The target is a flavin reductase like domain-containing protein from Flavobacteriaceae.

Target sequence: MCITQEQFKEGMQQLAAAVTIIATAHNGQRSGLTATAVCSVSDSPPTLLVCVNKNAFAHDQILAAKRFSVNVLSKRQVEVSNAFAGRYEDPSEKFKTGDWQDNAQGIPVLQGALVQWSCALTQVVEQGSHSVFFGQVEAVAMADDAPLLYGQKSYKTLSAL

Starting minibinder sequence: RRWRVRAIFEDDEEVEEELEDIADEVDGDREDLVEALRENGFGIVSIDENEVTAFKLDPDGFDFQERPLYRARRD

Here is the predicted structure of the unmutated complex.
């Protein structure tokens, strides 16, 4: 017995999560997408994972570059989230929104993001429509702000109970 | 003054019609269009003098698919 896609997605709406931009560059072409499917894997070595639809332009670009950034958005960066959630004929147009600078490995990182993780791709697992990309974190920068979250059908931020 | 709506790259006919309906109710004022779009679950990508670019926020979030973009132009 399997649940429906609708039942699954309705359940996932309740899992409020930090909004991130996953970004990469290969052969001079930047690409990226908005994502919430990001998870800590290990602290030894520091490792995260991200889940990316195989149909996203960035998917094959991450495979080719072997590197990507994960940019945790602050509550002030809704416009970046929106820009990176859209489908463009030229994916580099997304980068007209936000202040992007390349890290030491030539991968764009978002200035002002709550957290910037620079990652080396260490493993890929394909699962249905998506691939899981494991990234060993090689660099981090942080800002002091509240995070942008998405859950229950809209953008949220944190507040204390 | 009327806003003309077009998909930028790929189209979801139902979303395009929804955006057209919203744009038809607004009397040409860009600020009113932006407010109406936000109230109806659209995310704003960019705002120019005669153009607003937006997409319908997916209630299911961002992890399953990227969304079509729409341009509303004042002509």
């Amino acid at each position: 017995m399997c649940i429906t896609q609708e039942q699954f997605k309705e359940g996932m709406q309740q899992l409020a999560a930090a909004v991130t931009i996953i970004a990469t560059a290969h052969n001079g072409q930047r690409s990226g997408l908005t994502a919430t499917a990001v998870c800590s894997v290990s602290d030894s070595p520091p490792t995260l994972l991200v889940c990316v639809n195989k149909n996203a332009f960035a998917h094959d670009q991450i495979l080719a570059a072997k590197r990507f950034s994960v940019n945790v958005l602050s509550k002030r960066q809704v416009e970046v989230s929106n820009a990176f959630a859209g489908r463009y004929e030229d994916p580099s147009e997304k980068f007209k929104t936000g202040d992007w600078q390349d890290n030491a490995q030539g991968i764009p990182v978002l200035q002002g993001a709550l957290v910037q993780w620079s990652c080396a791709l260490t493993q890929v697992v394909e699962q249905g429509s998506h691939s899981v990309f494991f990234g060993q974190v090689e660099a981090v920068a942080m800002a002091d702000d509240a995070p942008l979250l998405y859950g229950q059908k809209s953008y949220k931020t944190l507040s204390a109970l | 003054r009327r806003w003309r709506v077009r998909a930028i790259f790929e189209d979801d006919e139902e979303v395009e019609e929804e955006l057209e309906d919203i744009a038809d109710e607004v009397d040409g004022d860009r600020e009113d269009l932006v407010e109406a779009l936000r109230e109806n679950g659209f995310g704003i990508v960019s705002i120019d003098e005669n153009e607003v670019t937006a997409f319908k926020l997916d209630p299911d979030g961002f992890d399953f698919q990227e969304r079509p973009l729409y341009r509303a132009r004042r002509d």

All structures and outcomes described here were predicted by computation, not measured.

The first round introduced F64D and R67K into the binder. Loop residue F64 had no steady contact with the target, while R67 formed backbone-to-backbone hydrogen bonds with target A85 and R87. The pair outperformed the starting design in silico and became the template, the design on which further mutations were made. D64 hydrogen-bonded to target N53, and K67 kept the backbone bonds. The gain probably came from giving N53 a polar partner, although neither mutation was tested alone.

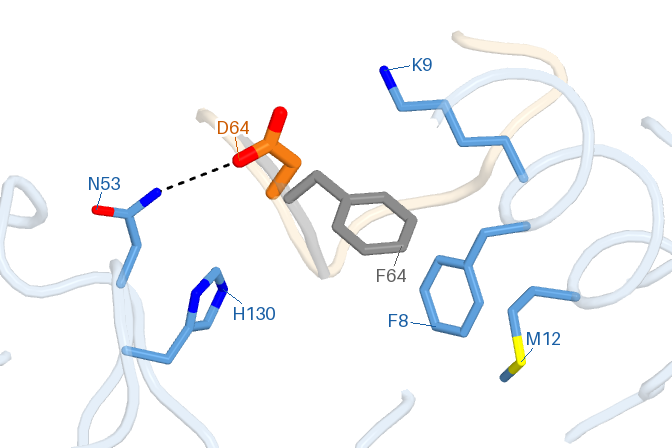
Binder mutation F64D near target K9, N53 and H130, with the old side chain in gray, the new one in orange and target residues in blue. The close-ups each come from a single predicted structure, whose polar contacts are dashed; a bond that most other predictions lack is treated as absent in the text.

Round 2 combined D27G, in a loop with no steady target contact, with D64F, which replaced the partner of target N53. Computed binding went down, and the template was kept. The pose shifted, and F64 settled against target T34, A85, Y150 and Y155, while binder F62 lost T34 and binder D60 lost its hydrogen bond to target Q13. The added ring apparently competed with F62 and pulled the loop out of place.

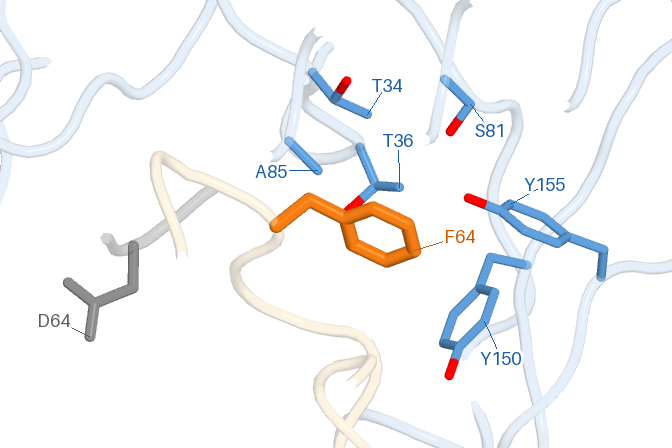
D64F with target T34, A85, Y150 and Y155, the old binder laid onto the new pose.

In round 3, V34A changed a binder helix residue that lacked steady contacts, and F55V changed a strand residue lying against target N82 and A85. The modelled interface improved, and both mutations entered the template. A34 remained uninvolved, and V55 touched only N82. The contacts did not explain the gain, though a smaller, β-branched residue may have suited this strand.

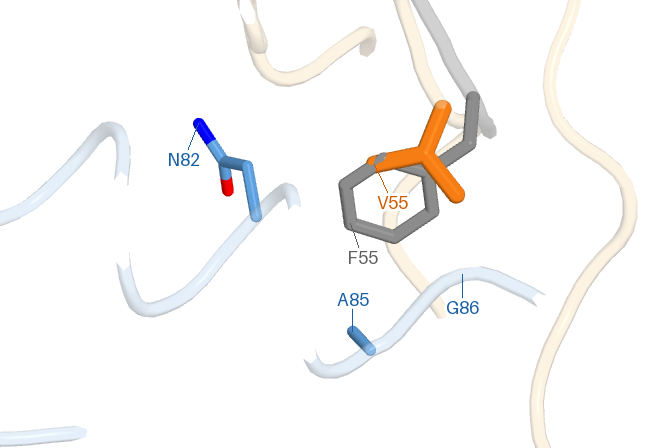
F55V beside target N82, A85 and G86.

Round 4 paired F9L with D64F. The binder's F9 had rested on the target loop R87, Y88 and E89, and its D64 had bonded to target N53. This variant underperformed by a wide margin in silico and was dropped. L9 missed Y88, while F64 again occupied the patch around target T34 and Y150. Binder F62 lost T34, and binder D58 and D60 lost hydrogen bonds, suggesting the same loop disturbance as before.

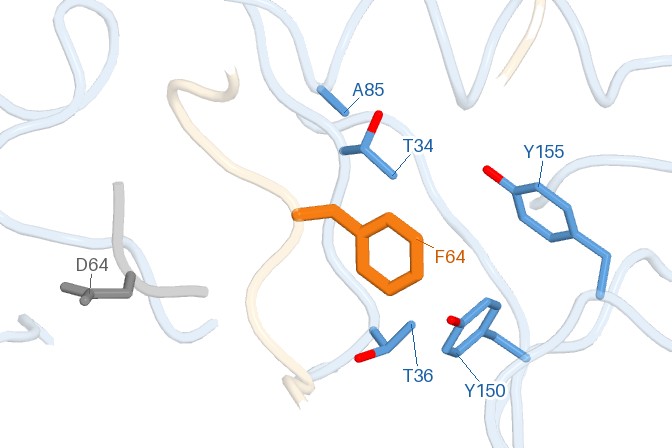
D64F among target T34, T36, A85, Y150 and Y155, the old binder laid onto the new pose.

E10D, D63N and L69Y followed in round 5. E10 had formed a salt bridge with target R87, and L69 had lain against target G86 and Y88. D63 had nestled against target A35 to A37, hydrogen-bonding to T36, A37 and H130. The combination was computed to be unfavorable and was not retained. Y69 added hydrogen bonds to the backbone of target A83 and G86, but D10 scarcely reached R87, and N63 kept only the backbone bond to H130. Backbone NH groups often cradle a carboxylate, which may explain why the neutral amide was a poor substitute.

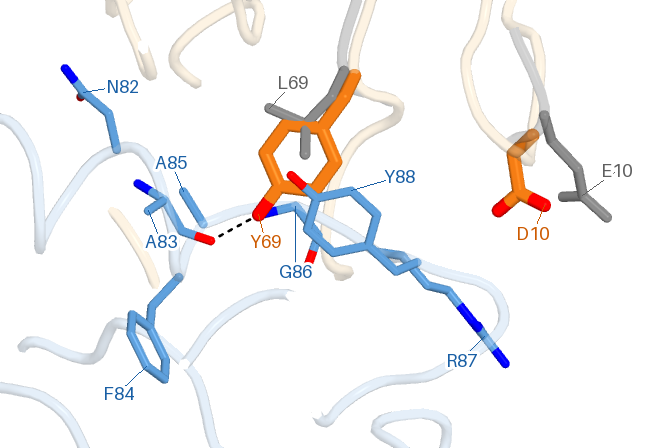
L69Y and E10D alongside the target segment from N82 to Y88.

Round 6 replaced binder glycines through G43N and G61V. Strand residue G43 had only grazed target N82, as loop residue G61 had target Y150. Computed binding fell sharply, leaving the template unchanged. N43 reached N82 and V61 reached target K9, but binder D58, F62 and D63 gave up contacts with target Y150, A85 and A37, respectively. Glycine permits backbone angles that valine resists, so the loop may have been strained.

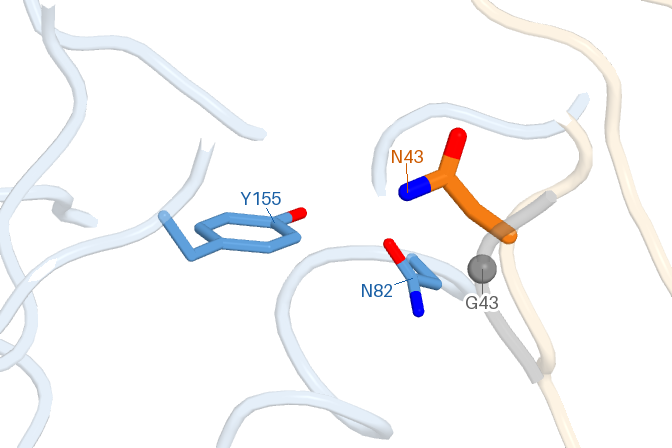
G43N with target N82 and Y155.

Round 7 tested F9L, at the residue covering target R87 to E89, with K67R, at the residue whose backbone paired with target A85 and R87. The modelled interface was essentially unchanged, and the template stayed. Both new residues preserved the old contacts. Leucine therefore seemed tolerable at position 9, pointing to D64F as the likelier cause of the loss in round 4.

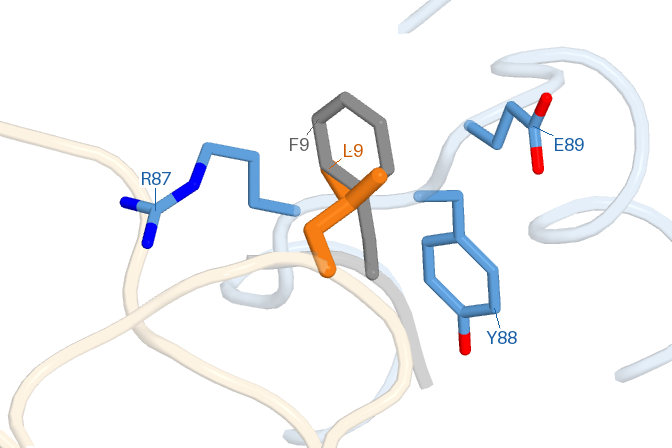
F9L against target R87, Y88 and E89.

The mutations of round 8 were F9R and P68W. F9 had covered target R87 to E89, whereas loop residue P68 had merely brushed R87. The pair was expected to reduce affinity greatly and was discarded. R9 traded its packing for a salt bridge with target E89, and W68 leaned on R87 and Y88. Meanwhile, binder D63 lost its hydrogen bonds to target T36. The new contacts probably could not repay the lost packing and the loosened loop.

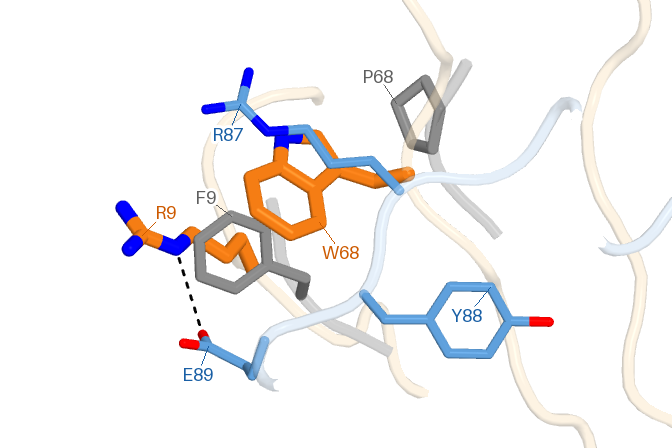
F9R and P68W with target R87, Y88 and E89.

Round 9 introduced I44F and K67W. Both original residues had bonded through their backbones, I44 to target N82 and K67 to target A85 and R87. The result was computed to be strongly unfavorable, and the template stood. No reliable pose emerged, so new contacts could not be assigned. One or both bulky rings may have obstructed the close approach that backbone hydrogen bonds require.

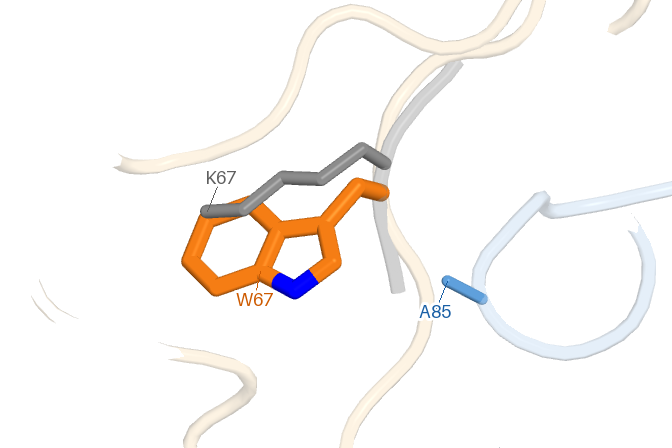
K67W with target A85.

Round 10 brought together R1S, I44V and K67R. The terminal R1 had no steady target contact, while I44 and K67 supplied the backbone bonds to target N82, A85 and R87. Computed binding went up, and all three mutations were carried forward. S1 made no steady contact either, and V44 and R67 kept the same bonds, so the contacts offered no explanation. K67R had already appeared in a neutral pair, but the benefit could not be assigned to any one mutation.

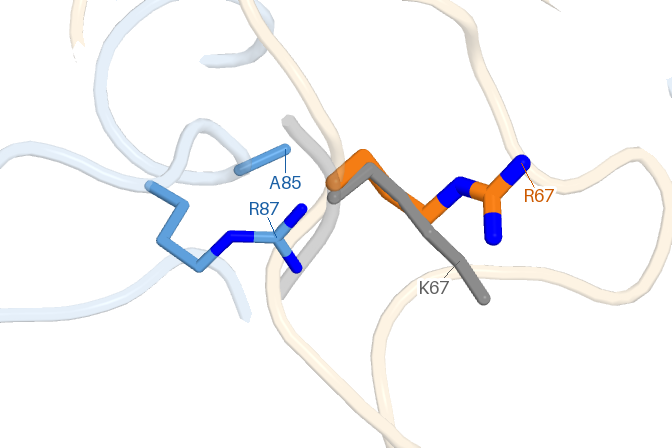
K67R beside target A85 and R87.

In round 11, F9M altered the residue lying over target R87 to E89, and D58N altered a loop residue that just skimmed target Y150. The modelled interface deteriorated markedly, and neither was adopted. M9 did not reach Y88. The backbone of N58 bonded to Y150, but that of binder P59 ceased to do so. Reduced packing and a subtly rearranged loop may both have contributed.

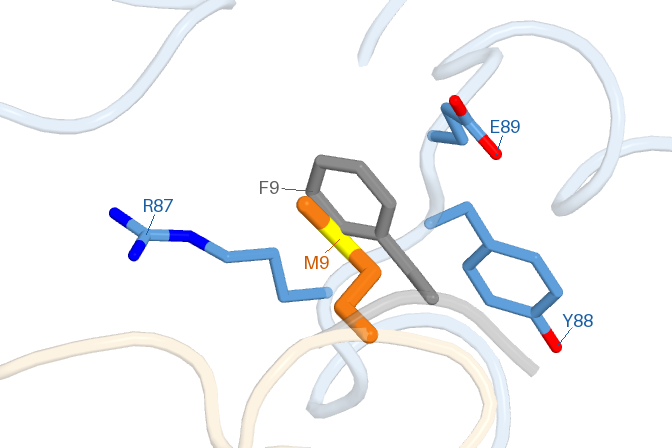
F9M next to target R87, Y88 and E89.

G61Y and F62R made up round 12. G61 had been in faint contact with target Q13 and Y150, while F62 had filled the patch formed by target T34, A85, Y150 and Y155. The variant underperformed the template in silico and was set aside. Y61 lay against target T36 and Y150, but R62 found no steady partner, and binder D64 lost its backbone bond to target N53. A charged side chain was probably ill suited to this largely nonpolar patch.

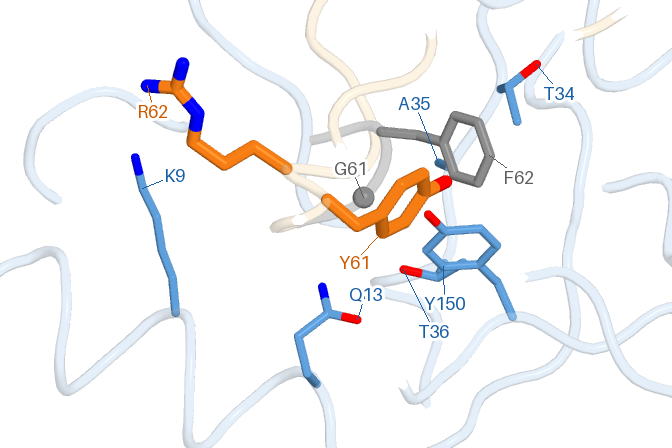
F62R and G61Y near target T34, T36 and Y150, the old binder laid onto the new pose.

Round 13 combined E10D with L69S. E10 had been salt-bridged to target R87, and strand residue L69 had covered target G86 to Y88. These changes were expected to reduce affinity, so the template was retained. S69 hydrogen-bonded to the backbone of R87 but gave up the packing, and D10 hardly touched R87. Binder E66 also lost its backbone bond to that arginine. Both replacements may have been too short to enclose the target loop.

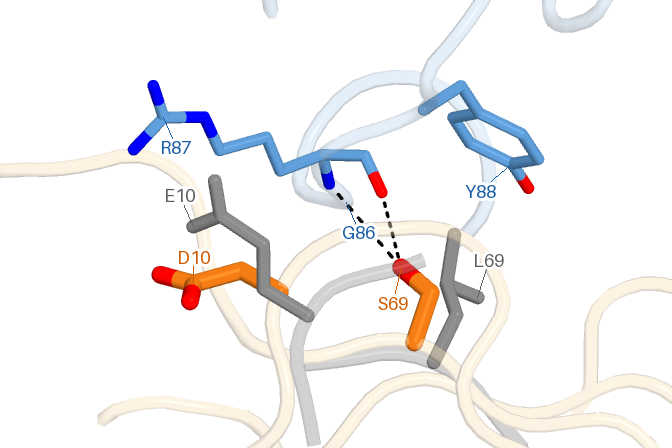
L69S and E10D with target G86, R87 and Y88.

Round 14 joined F9L, at the contact with target R87 to E89, to E66K. Loop residue E66 had held target R87 through packing and a backbone bond, and had formed a salt bridge with target K94. Computed binding dropped steeply, and the pair was rejected. L9 retained its contacts, but K66 kept only the packing on R87, and binder D63 came away from target T36. Since F9L had seemed tolerable earlier, the likely cause was the positive charge placed near R87 and K94.

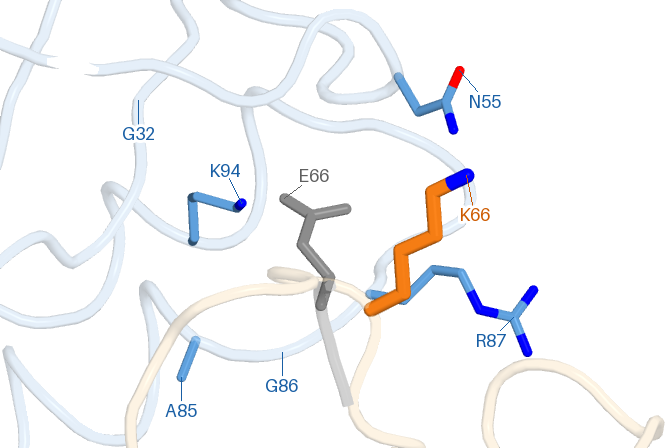
E66K near target G86, R87 and K94.

F9M and R67L were examined in round 15, replacing the ring on target R87 to E89 and the residue backbone-paired with target A85 and R87. They were computed to be unfavorable and were not kept. M9 again missed Y88. L67 preserved the backbone pairing, although neighboring E66 lost its own bond to R87. Methionine may have been a poorer match than a flat ring for this loop, but its effect was not isolated.

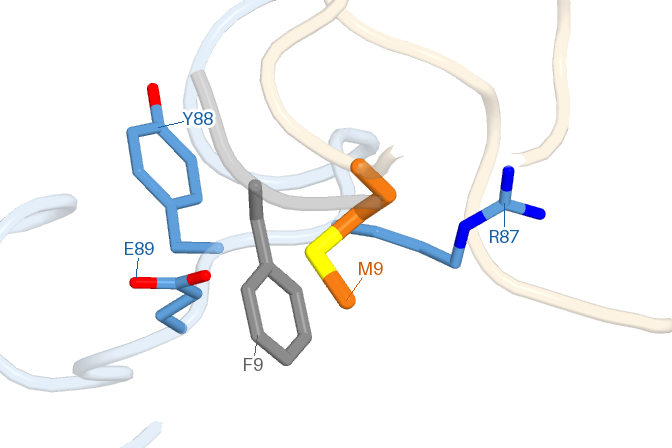
F9M against the target loop of R87, Y88 and E89.

Round 16 comprised E10D, L57K and F62L. E10 had paired with target R87, L57 had lightly touched target N82 and Y155, and F62 had occupied the patch of target T34, A85, Y150 and Y155. The design underperformed badly in silico, and the template remained. This time D10 kept the salt bridge, and K57 stayed peripheral. L62, however, reached only Y150, and binder D63 lost its packing on target T36 and A37. Hydrophobicity alone seemed insufficient at position 62, where a broad ring may also have steadied the loop.

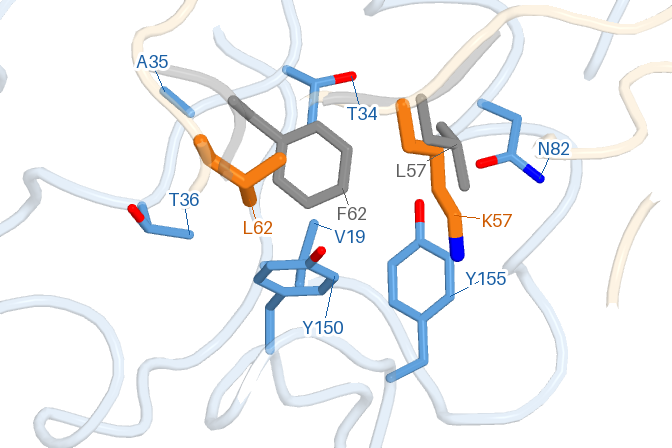
F62L and L57K with target T34, T36, N82, Y150 and Y155.

In round 17, E10W replaced the salt-bridge partner of target R87, and L57Q replaced the leucine grazing target N82 and Y155. The modelled interface deteriorated, and neither mutation was kept. Q57 gained a hydrogen bond to N82, but W10 had no steady contact. Binder E66 took up a salt bridge with R87, while binder D63 lost its hold on target A37 and its packing on T36. These losses presumably outweighed the new polar contacts.

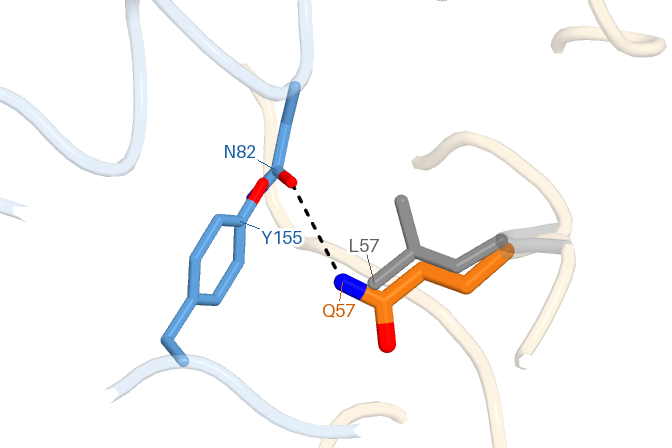
L57Q beside target N82 and Y155.

The best design overall was the template from round 10, carrying R1S, V34A, I44V, F55V and F64D, with R67 restored. It had a confidently predicted interface and far outperformed the starting design in silico.

Final sequence: SRWRVRAIFEDDEEVEEELEDIADEVDGDREDLAEALRENGFGVVSIDENEVTAVKLDPDGFDDQERPLYRARRD

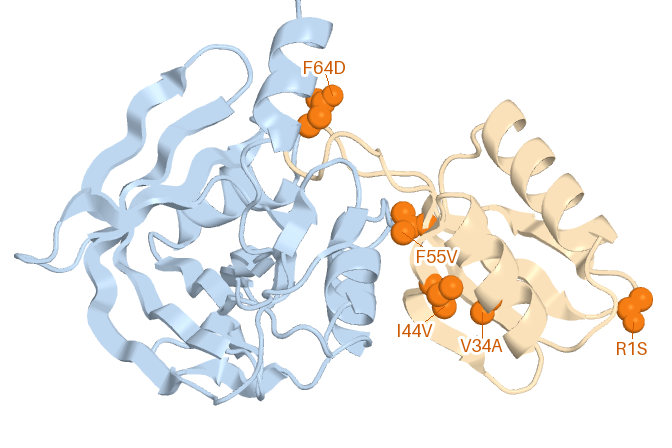
The final complex, with the target in pale blue, the binder in pale orange and side chains that differ from the start as orange spheres.

For this target, the predictions favored a binder loop with an aromatic anchor followed by acidic residues. F62 filled the patch of target T34, A85, Y150 and Y155, D63 bonded to target T36, A37 and H130, and D64 engaged target N53 and K9. Nearby, binder D60 paired with target K153, and G61 probably allowed the loop its shape.

Around the target's G86 to E89 loop, they favored phenylalanine or perhaps leucine at binder position 9, leucine at 69, and glutamates at 10 and 66 to meet target R87 and K94. Backbone bonds from binder positions 44 and 67 were compatible with valine or isoleucine at the former and arginine or lysine at the latter, and valine at 55 sat well against target N82.

Because mutations came in groups, the warnings remained inferences. The predictions argued against phenylalanine at 64, positive charge at 9, 62 or 66, replacing G61, and bulky rings at 44, 67 or 68. Above all, new contacts did not appear to pay when they came at the expense of those made by F62 and D63.